Single-residue edits to a nanobody modelled against a bacterial Up-regulated in Daf-2 domain-containing protein

Target, the Up-regulated in Daf-2 domain-containing protein: MTDHTGHVKVENKWGTPIASIFLRHRRGNEESKEESTTFINIPNNEKTENMDFTYTTGAASPFDYWWIKFVTSAGVTFTCKDNFYCSVDSDDNGYVTIKLNGDDEQMYVNFSHSSGCKCSLKKE

Starting nanobody (VHH), numbered sequentially along the chain: EVQLVESGGGQVETGGSLRLSCQASGSTSDIDVMAWFRQRPGKEREFVATILLKNGYTTYGSSVKGRFTISRDNAKSTVYLQMNSLKPEDTAVYYCYAFTRYGNSWGQGTQVTVSS

Here is the predicted structure of the unmutated complex.
Amino acid sequence: MTDHTGHVKVENKWGTPIASIFLRHRRGNEESKEESTTFINIPNNEKTENMDFTYTTGAASPFDYWWIKFVTSAGVTFTCKDNFYCSVDSDDNGYVTIKLNGDDEQMYVNFSHSSGCKCSLKKE
Amino acid sequence: EVQLVESGGGQVETGGSLRLSCQASGSTSDIDVMAWFRQRPGKEREFVATILLKNGYTTYGSSVKGRFTISRDNAKSTVYLQMNSLKPEDTAVYYCYAFTRYGNSWGQGTQVTVSS
């Protein structure tokens, strides 16, 4: 197993400005192996700065778990399920974009090479 | 769990000033962002101002930038909204909001009325 430094940012494709985003990454969904940050004031069609995180590749490596919660400029909060995973692969360059897509209310996790994943976003 | 209590609303003439306060209690160490939202008559709720508590970084809605200032007193778990150069379109119920990883909390709101 090999540890890497990853860089993740959030892209606001919700259709409105987002007032705050809480983003969390965990390896193996373990609290002791988590990174998190809060971004504020993300205009529609804009991207946040990067949050650094650690990911592991190779045999028996833990999965990458992603969790997000955000509030729109209208005060509506959305979140995803707590156990969603989408792992960065050894062929990826470690740059991850999470797209918050308002048209279908999905979170898309996108990688440089490997296939990404999606997860539903629900009002909280 | 976080509870929020707003105060400082009232009636003021155009061009006047008001200062709103929001006192947080409960699990206040869990709060990432304090914010103000408002709901003008017949409109949907809209963002006014945020403050990121870990570093004090602030942002504002375009309609209030330059006139309103959000600030905090960490020792009292209190956030303020200084509202200057008030206009009739600032008439609204103003809501304090706390954003945490565990949940969201809203105050009950305080009425601000700006007369011509």

All structures and outcomes described here are computed predictions rather than experimental measurements.

Variant 1. If Tyr57Arg is engineered into CDR2 of the starting binder, the target is predicted to find it a tighter partner. The original tyrosine packs against the target's Ile40. Arginine keeps that contact and adds a salt bridge to Glu49, in a target loop. Its long side chain can offer both a nonpolar stem and a charged tip, which may explain the gain. The edit is carried forward, and this variant becomes the current lead.

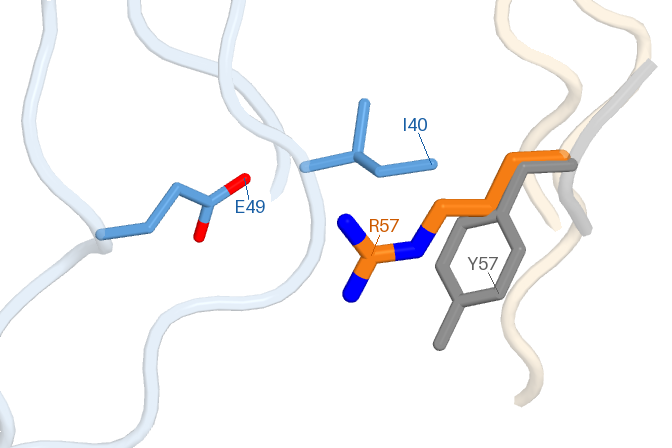
Tyr57Arg with the target's Ile40 and Glu49, showing the old side chain in gray, the new one in orange and target residues in blue. Only one of the repeated predictions is pictured each time, with dashes for its possible hydrogen bonds; the text counts only contacts that most of the models share.

Variant 2. The predicted binding outcome for Thr50Tyr in CDR2, compared with the current lead, is a large loss. Threonine only grazes the target's Ala19 and Ile40. Tyrosine does pack on Ile40, but the binder's Leu52 and Thr59 lose their packing on that residue, and its Asp32 stops packing on the target's Thr38. The bulky ring probably makes its own contact by displacing its neighbours. Thr50 is retained.

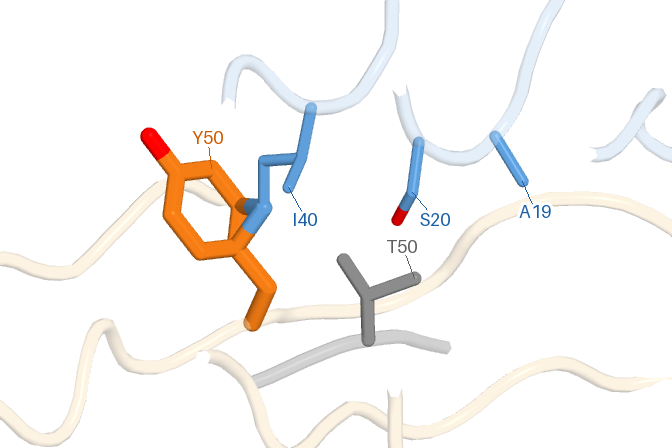
Tyr97 and other distant residues aside, the close-up shows Thr50Tyr with the target's Ala19, Ser20 and Ile40.

Variant 3. Tyr97Leu, at the base of CDR3, is computed to be positive for binding relative to the current lead. Tyrosine packs on the target's Val71 and hydrogen-bonds to its Thr77, whereas leucine keeps only the packing. The binder's Asn104 also exchanges a hydrogen bond to the target's Glu124 for one to Lys69. A smaller aliphatic side chain may fit better against the valine, although the contacts alone do not explain the gain. Leu97 joins Arg57 in the current lead.

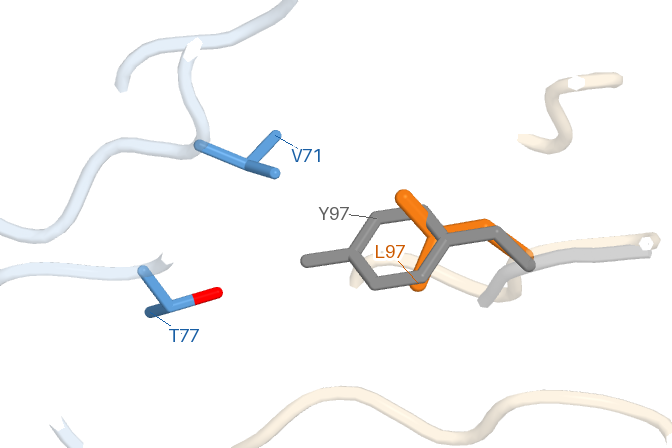
Tyr97Leu with the target's Val71 and Thr77.

Variant 4. After Phe99Leu in CDR3, the predicted affinity for the target is much lower. The phenylalanine lies across the target's strands, packing on Ser20, Ile21, Phe22, Thr38, Lys69, Phe70 and Val71. Leucine packs on Val71 alone. The binder's Asp32, Val33 and Phe37 also lose packing on the target's Thr38, Ile40 and Ala74, respectively. Hydrophobicity is apparently not enough here, and the broad, flat ring seems to seat the surrounding interface as well. Phe99 stays.

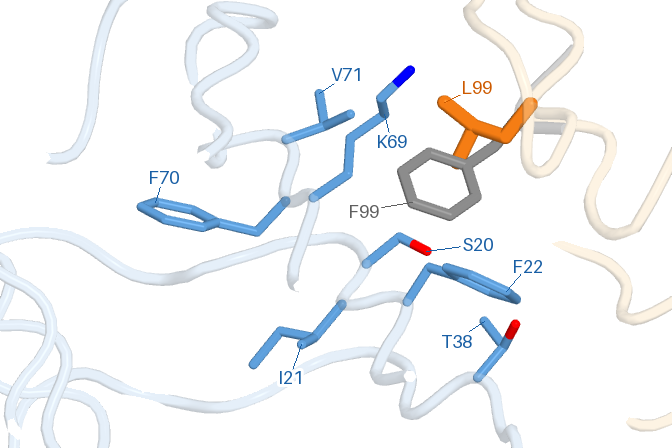
Phe99Leu with the target's Ser20, Ile21, Phe22, Thr38, Lys69, Phe70 and Val71.

Variant 5. The Arg101Tyr variant, modelled in complex with the target, appears to be a weaker binder than the current lead. In the lead, this CDR3 arginine packs on the target's Phe22 and hydrogen-bonds to Ser36. Tyrosine gives up that bond but keeps Phe22, adds packing on the target's Arg24 and Trp67, and hydrogen-bonds to Arg24 and Arg26. The added contacts do not account for a loss. Removal of the positive charge might, since arginine forms a salt bridge with the target's Glu34 in the starting model, though not in the lead's. The edit is not kept.

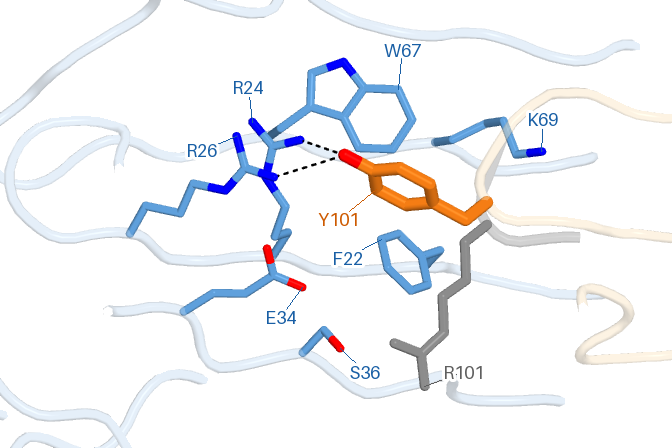
Arg101Tyr with target residues including Phe22, Arg24, Arg26, Glu34, Ser36 and Trp67.

Variant 6. With Val33Met introduced into CDR1, the target is expected to find the binder a far looser partner. Valine packs on the target's Ile40. The methionine variant cannot be placed reliably on the target, so its contacts are unknown. One possibility is that a space suited to a short, branched side chain cannot take a longer one. The current lead keeps Val33.

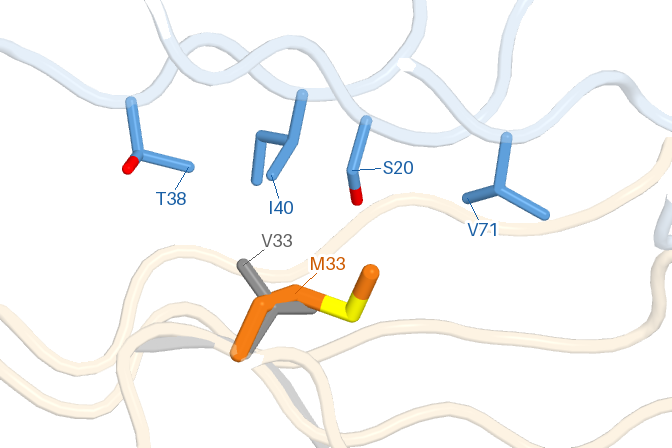
Val33Met, laid onto the earlier design's pose, with the target's Ser20, Thr38, Ile40 and Val71.

Variant 7. For Leu97Arg, the modelled binding outcome against the current lead is a large loss. Leucine packs on the target's Val71, while the arginine variant yields no trustworthy binding arrangement. Both tyrosine and leucine present a nonpolar surface to that valine, and a charged group may be too costly to bury beside it. Leu97 remains in place.

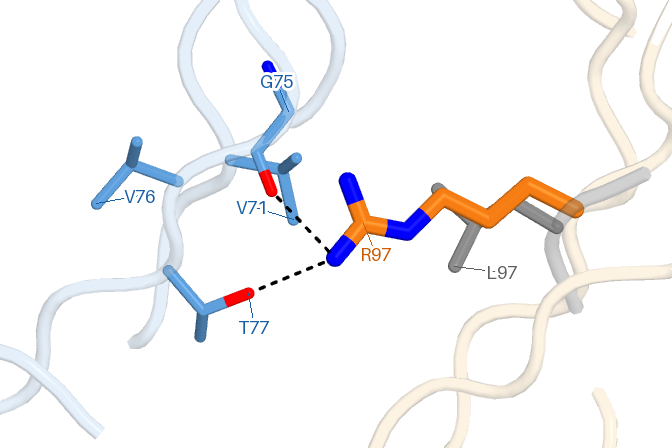
Leu97Arg with the target's Val71, Gly75, Val76 and Thr77.

Variant 8. Computed against the current lead, Leu52Arg in CDR2 is negative for binding. Leucine packs on the target's Thr38 and Ile40. Arginine replaces this packing with a hydrogen bond to the backbone of Thr38. That bond, which must compete with water, probably does not repay the loss of nonpolar contact. Unlike arginine at binder position 57, this one neither keeps Ile40 nor finds an acidic partner. The edit is dropped.

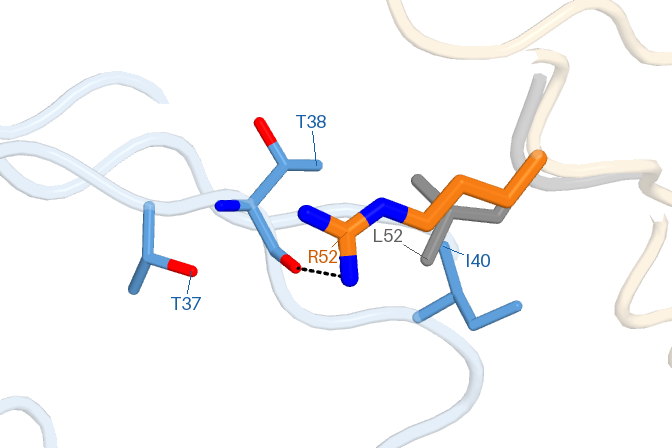
Leu52Arg with the target's Thr37, Thr38 and Ile40.

Variant 9. After Tyr102Phe in CDR3, the predicted affinity is about the same. Either ring makes only marginal contact with the target's Lys69, so the tyrosine hydroxyl appears to contribute little. The binder's neighbouring Gly103 loses its backbone hydrogen bond to Lys69, at no evident cost. The current lead keeps Tyr102.

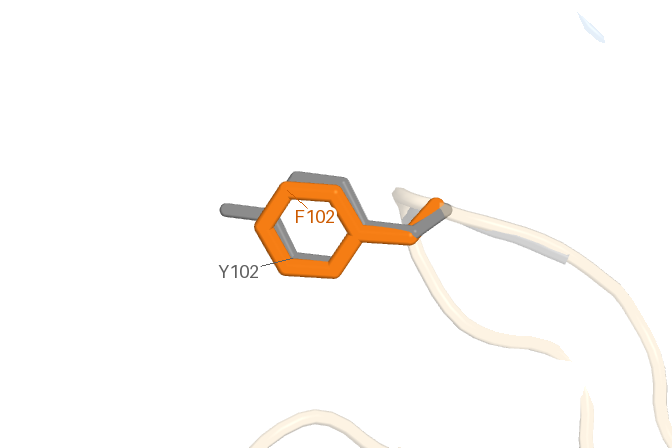
Tyr102Phe, with no target residue close enough to be drawn.

Variant 10. Modelled with the target, the Gly103Pro variant is seemingly a stronger binder than the current lead. This CDR3 glycine forms a backbone hydrogen bond to the target's Lys69, while proline only brushes Lys69 and Glu124. Its neighbours in the binder gain backbone hydrogen bonds, Tyr102 to Lys69 and Asn104 to Glu124. Proline restricts backbone motion, so it may act by holding the loop in a shape that favors these bonds. Pro103 is carried forward with Arg57 and Leu97.

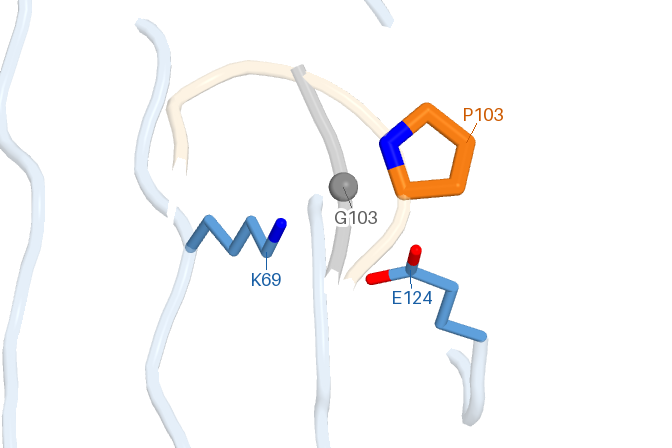
Gly103Pro with the target's Lys69 and Glu124.

Variant 11. If Thr100Tyr is built into CDR3, the target is predicted to find the binder an essentially unchanged partner. Threonine and tyrosine both make a backbone hydrogen bond to the target's Lys69, and the ring adds no contact. A position that works through its main chain can plausibly tolerate quite different side chains. Thr100 is retained.

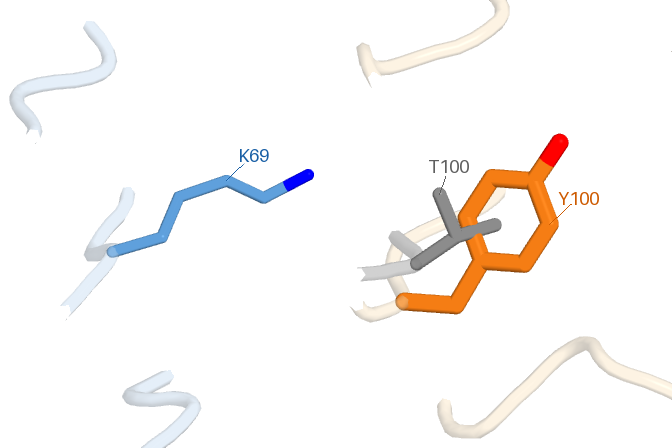
Thr100Tyr with the target's Lys69.

Variant 12. The expected binding outcome for Arg57Lys, with the current lead as the comparison, is a wash. Both residues pack on the target's Ile40. Neither forms a salt bridge to its Glu49 in these models, so the bridge seen in variant 1 is not a constant feature. A long, positively charged side chain resting on Ile40 seems sufficient, whichever group it ends in. Arg57 stays.

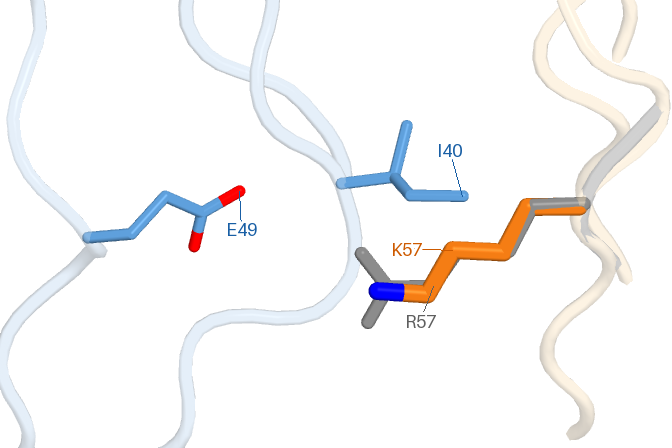
Arg57Lys with the target's Ile40 and Glu49.

Variant 13. Phe99Glu is computed to be negative for binding relative to the current lead. Of the ring's broad packing, glutamate retains only the contact with the target's Val71, and it adds a hydrogen bond to Ser20. The binder's Asp32 loses both its hydrogen bond and its packing with the target's Thr38, and Val33 leaves the target's Ile40. As with leucine, the likely cause is the missing aromatic surface. The contacts do not clearly explain why the loss is milder than with leucine. The edit is not adopted.

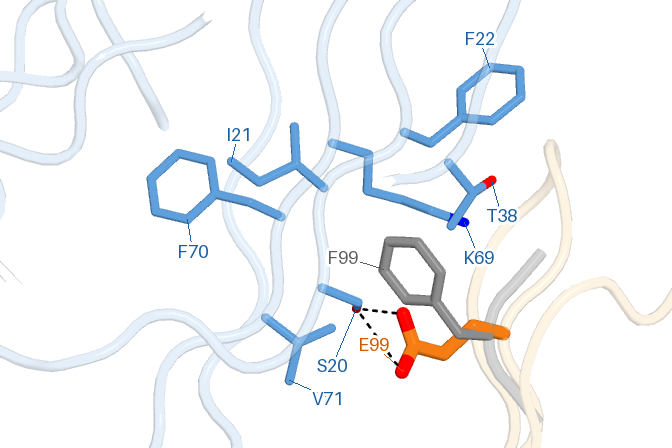
Phe99Glu with the target's Ser20, Ile21, Phe22, Thr38, Lys69, Phe70 and Val71.

Variant 14. After Arg101Asn, the modelled affinity for the target is lower. In the current lead, arginine packs on the target's Phe22 and forms a salt bridge with Glu34, despite lying near the like charges of Arg24 and Arg26. Asparagine keeps the Phe22 contact and avoids the repulsion but forfeits the bridge, and the binder's Leu52 loses its packing on the target's Ile40. Together with the tyrosine result, this suggests that a positive charge able to reach Glu34 is worth its unfavorable neighbours. Arg101 is kept.

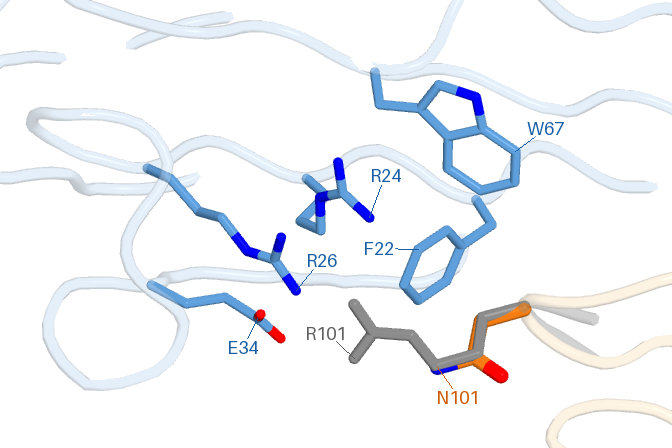
Arg101Asn with the target's Phe22, Arg24, Arg26, Glu34 and Trp67.

Variant 15. Leu97Arg, now modelled on the lead that carries Pro103, again appears to give a much weaker binder. Leucine packs on the target's Val71, and once more no dependable complex emerges with arginine. The repeat supports the inference that this position is poorly suited to a long, charged side chain. The current lead is unchanged.

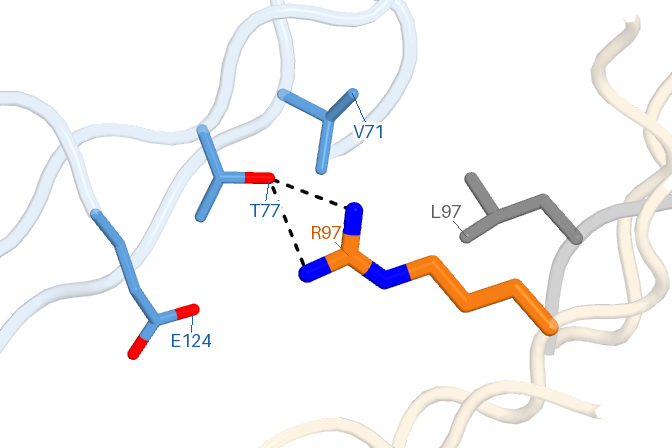
Leu97Arg with the target's Val71, Thr77 and Glu124.

Variant 16. If Phe99Leu is engineered into the Pro103-bearing lead, the target is predicted to find it a far looser partner. In place of the ring's extensive packing, leucine only skims the target's Ser20, Thr38, Lys69 and Val71. The binder's Asp32 gains packing on the target's Phe22 but loses its hydrogen bond to Thr38, and Val33 again loses the target's Ile40. Every substitution tried at position 99 disturbs these CDR1 residues, consistent with an anchoring role for the ring. Phe99 is retained.

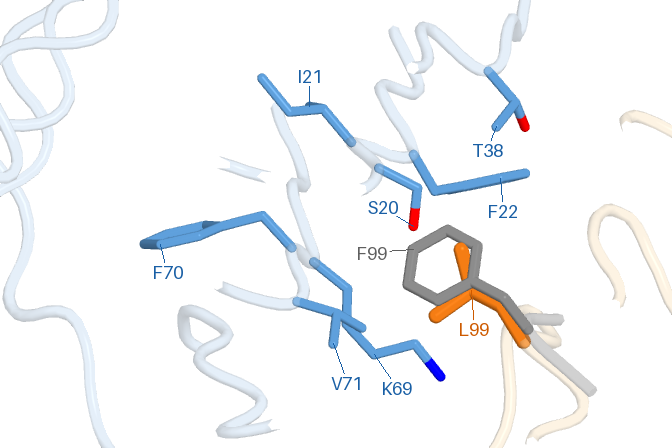
Phe99Leu with the target's Ser20, Ile21, Phe22, Thr38, Lys69, Phe70 and Val71.

The best design overall is Tyr57Arg/Tyr97Leu/Gly103Pro. It is predicted to bind far better than the starting nanobody, and its interface is modelled with confidence.

Final sequence: EVQLVESGGGQVETGGSLRLSCQASGSTSDIDVMAWFRQRPGKEREFVATILLKNGRTTYGSSVKGRFTISRDNAKSTVYLQMNSLKPEDTAVYYCLAFTRYPNSWGQGTQVTVSS

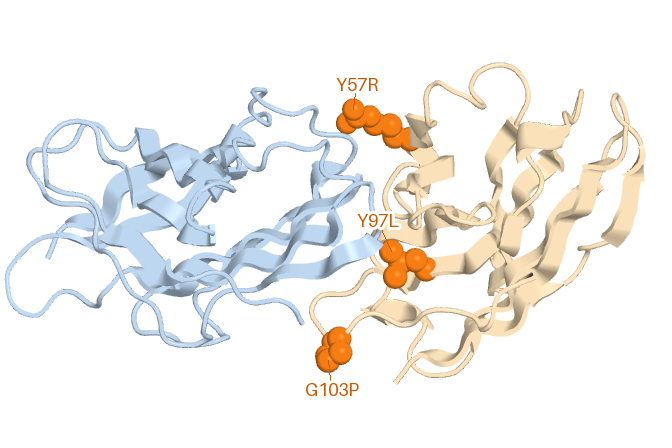
The whole final complex, with the target in pale blue, the binder in pale orange and the side chains that differ from the start as orange spheres.

For this target, the predictions favor an aromatic anchor at binder position 99, where phenylalanine covers the strand surface around the target's Phe22 and Val71. They favor compact nonpolar residues at binder positions 33 and 52, against the target's Ile40, and at 97, against its Val71, with the small threonine left at position 50. Long, positively charged side chains are favored at binder position 57, on the target's Ile40, and at 101, within reach of its Glu34. Proline is preferred at 103, probably because it shapes CDR3 for backbone hydrogen bonds to the target's Lys69 and Glu124, while positions 100 and 102 tolerate the substitutions tried. The binder's framework residues Phe37, Phe47 and Trp106 pack along the target's Ser73 to Gly75 throughout the final model but were not varied. The predictions argue against losing the ring at 99, adding bulk at 33 or 50, placing arginine at 52 or 97, and removing the charge at 101.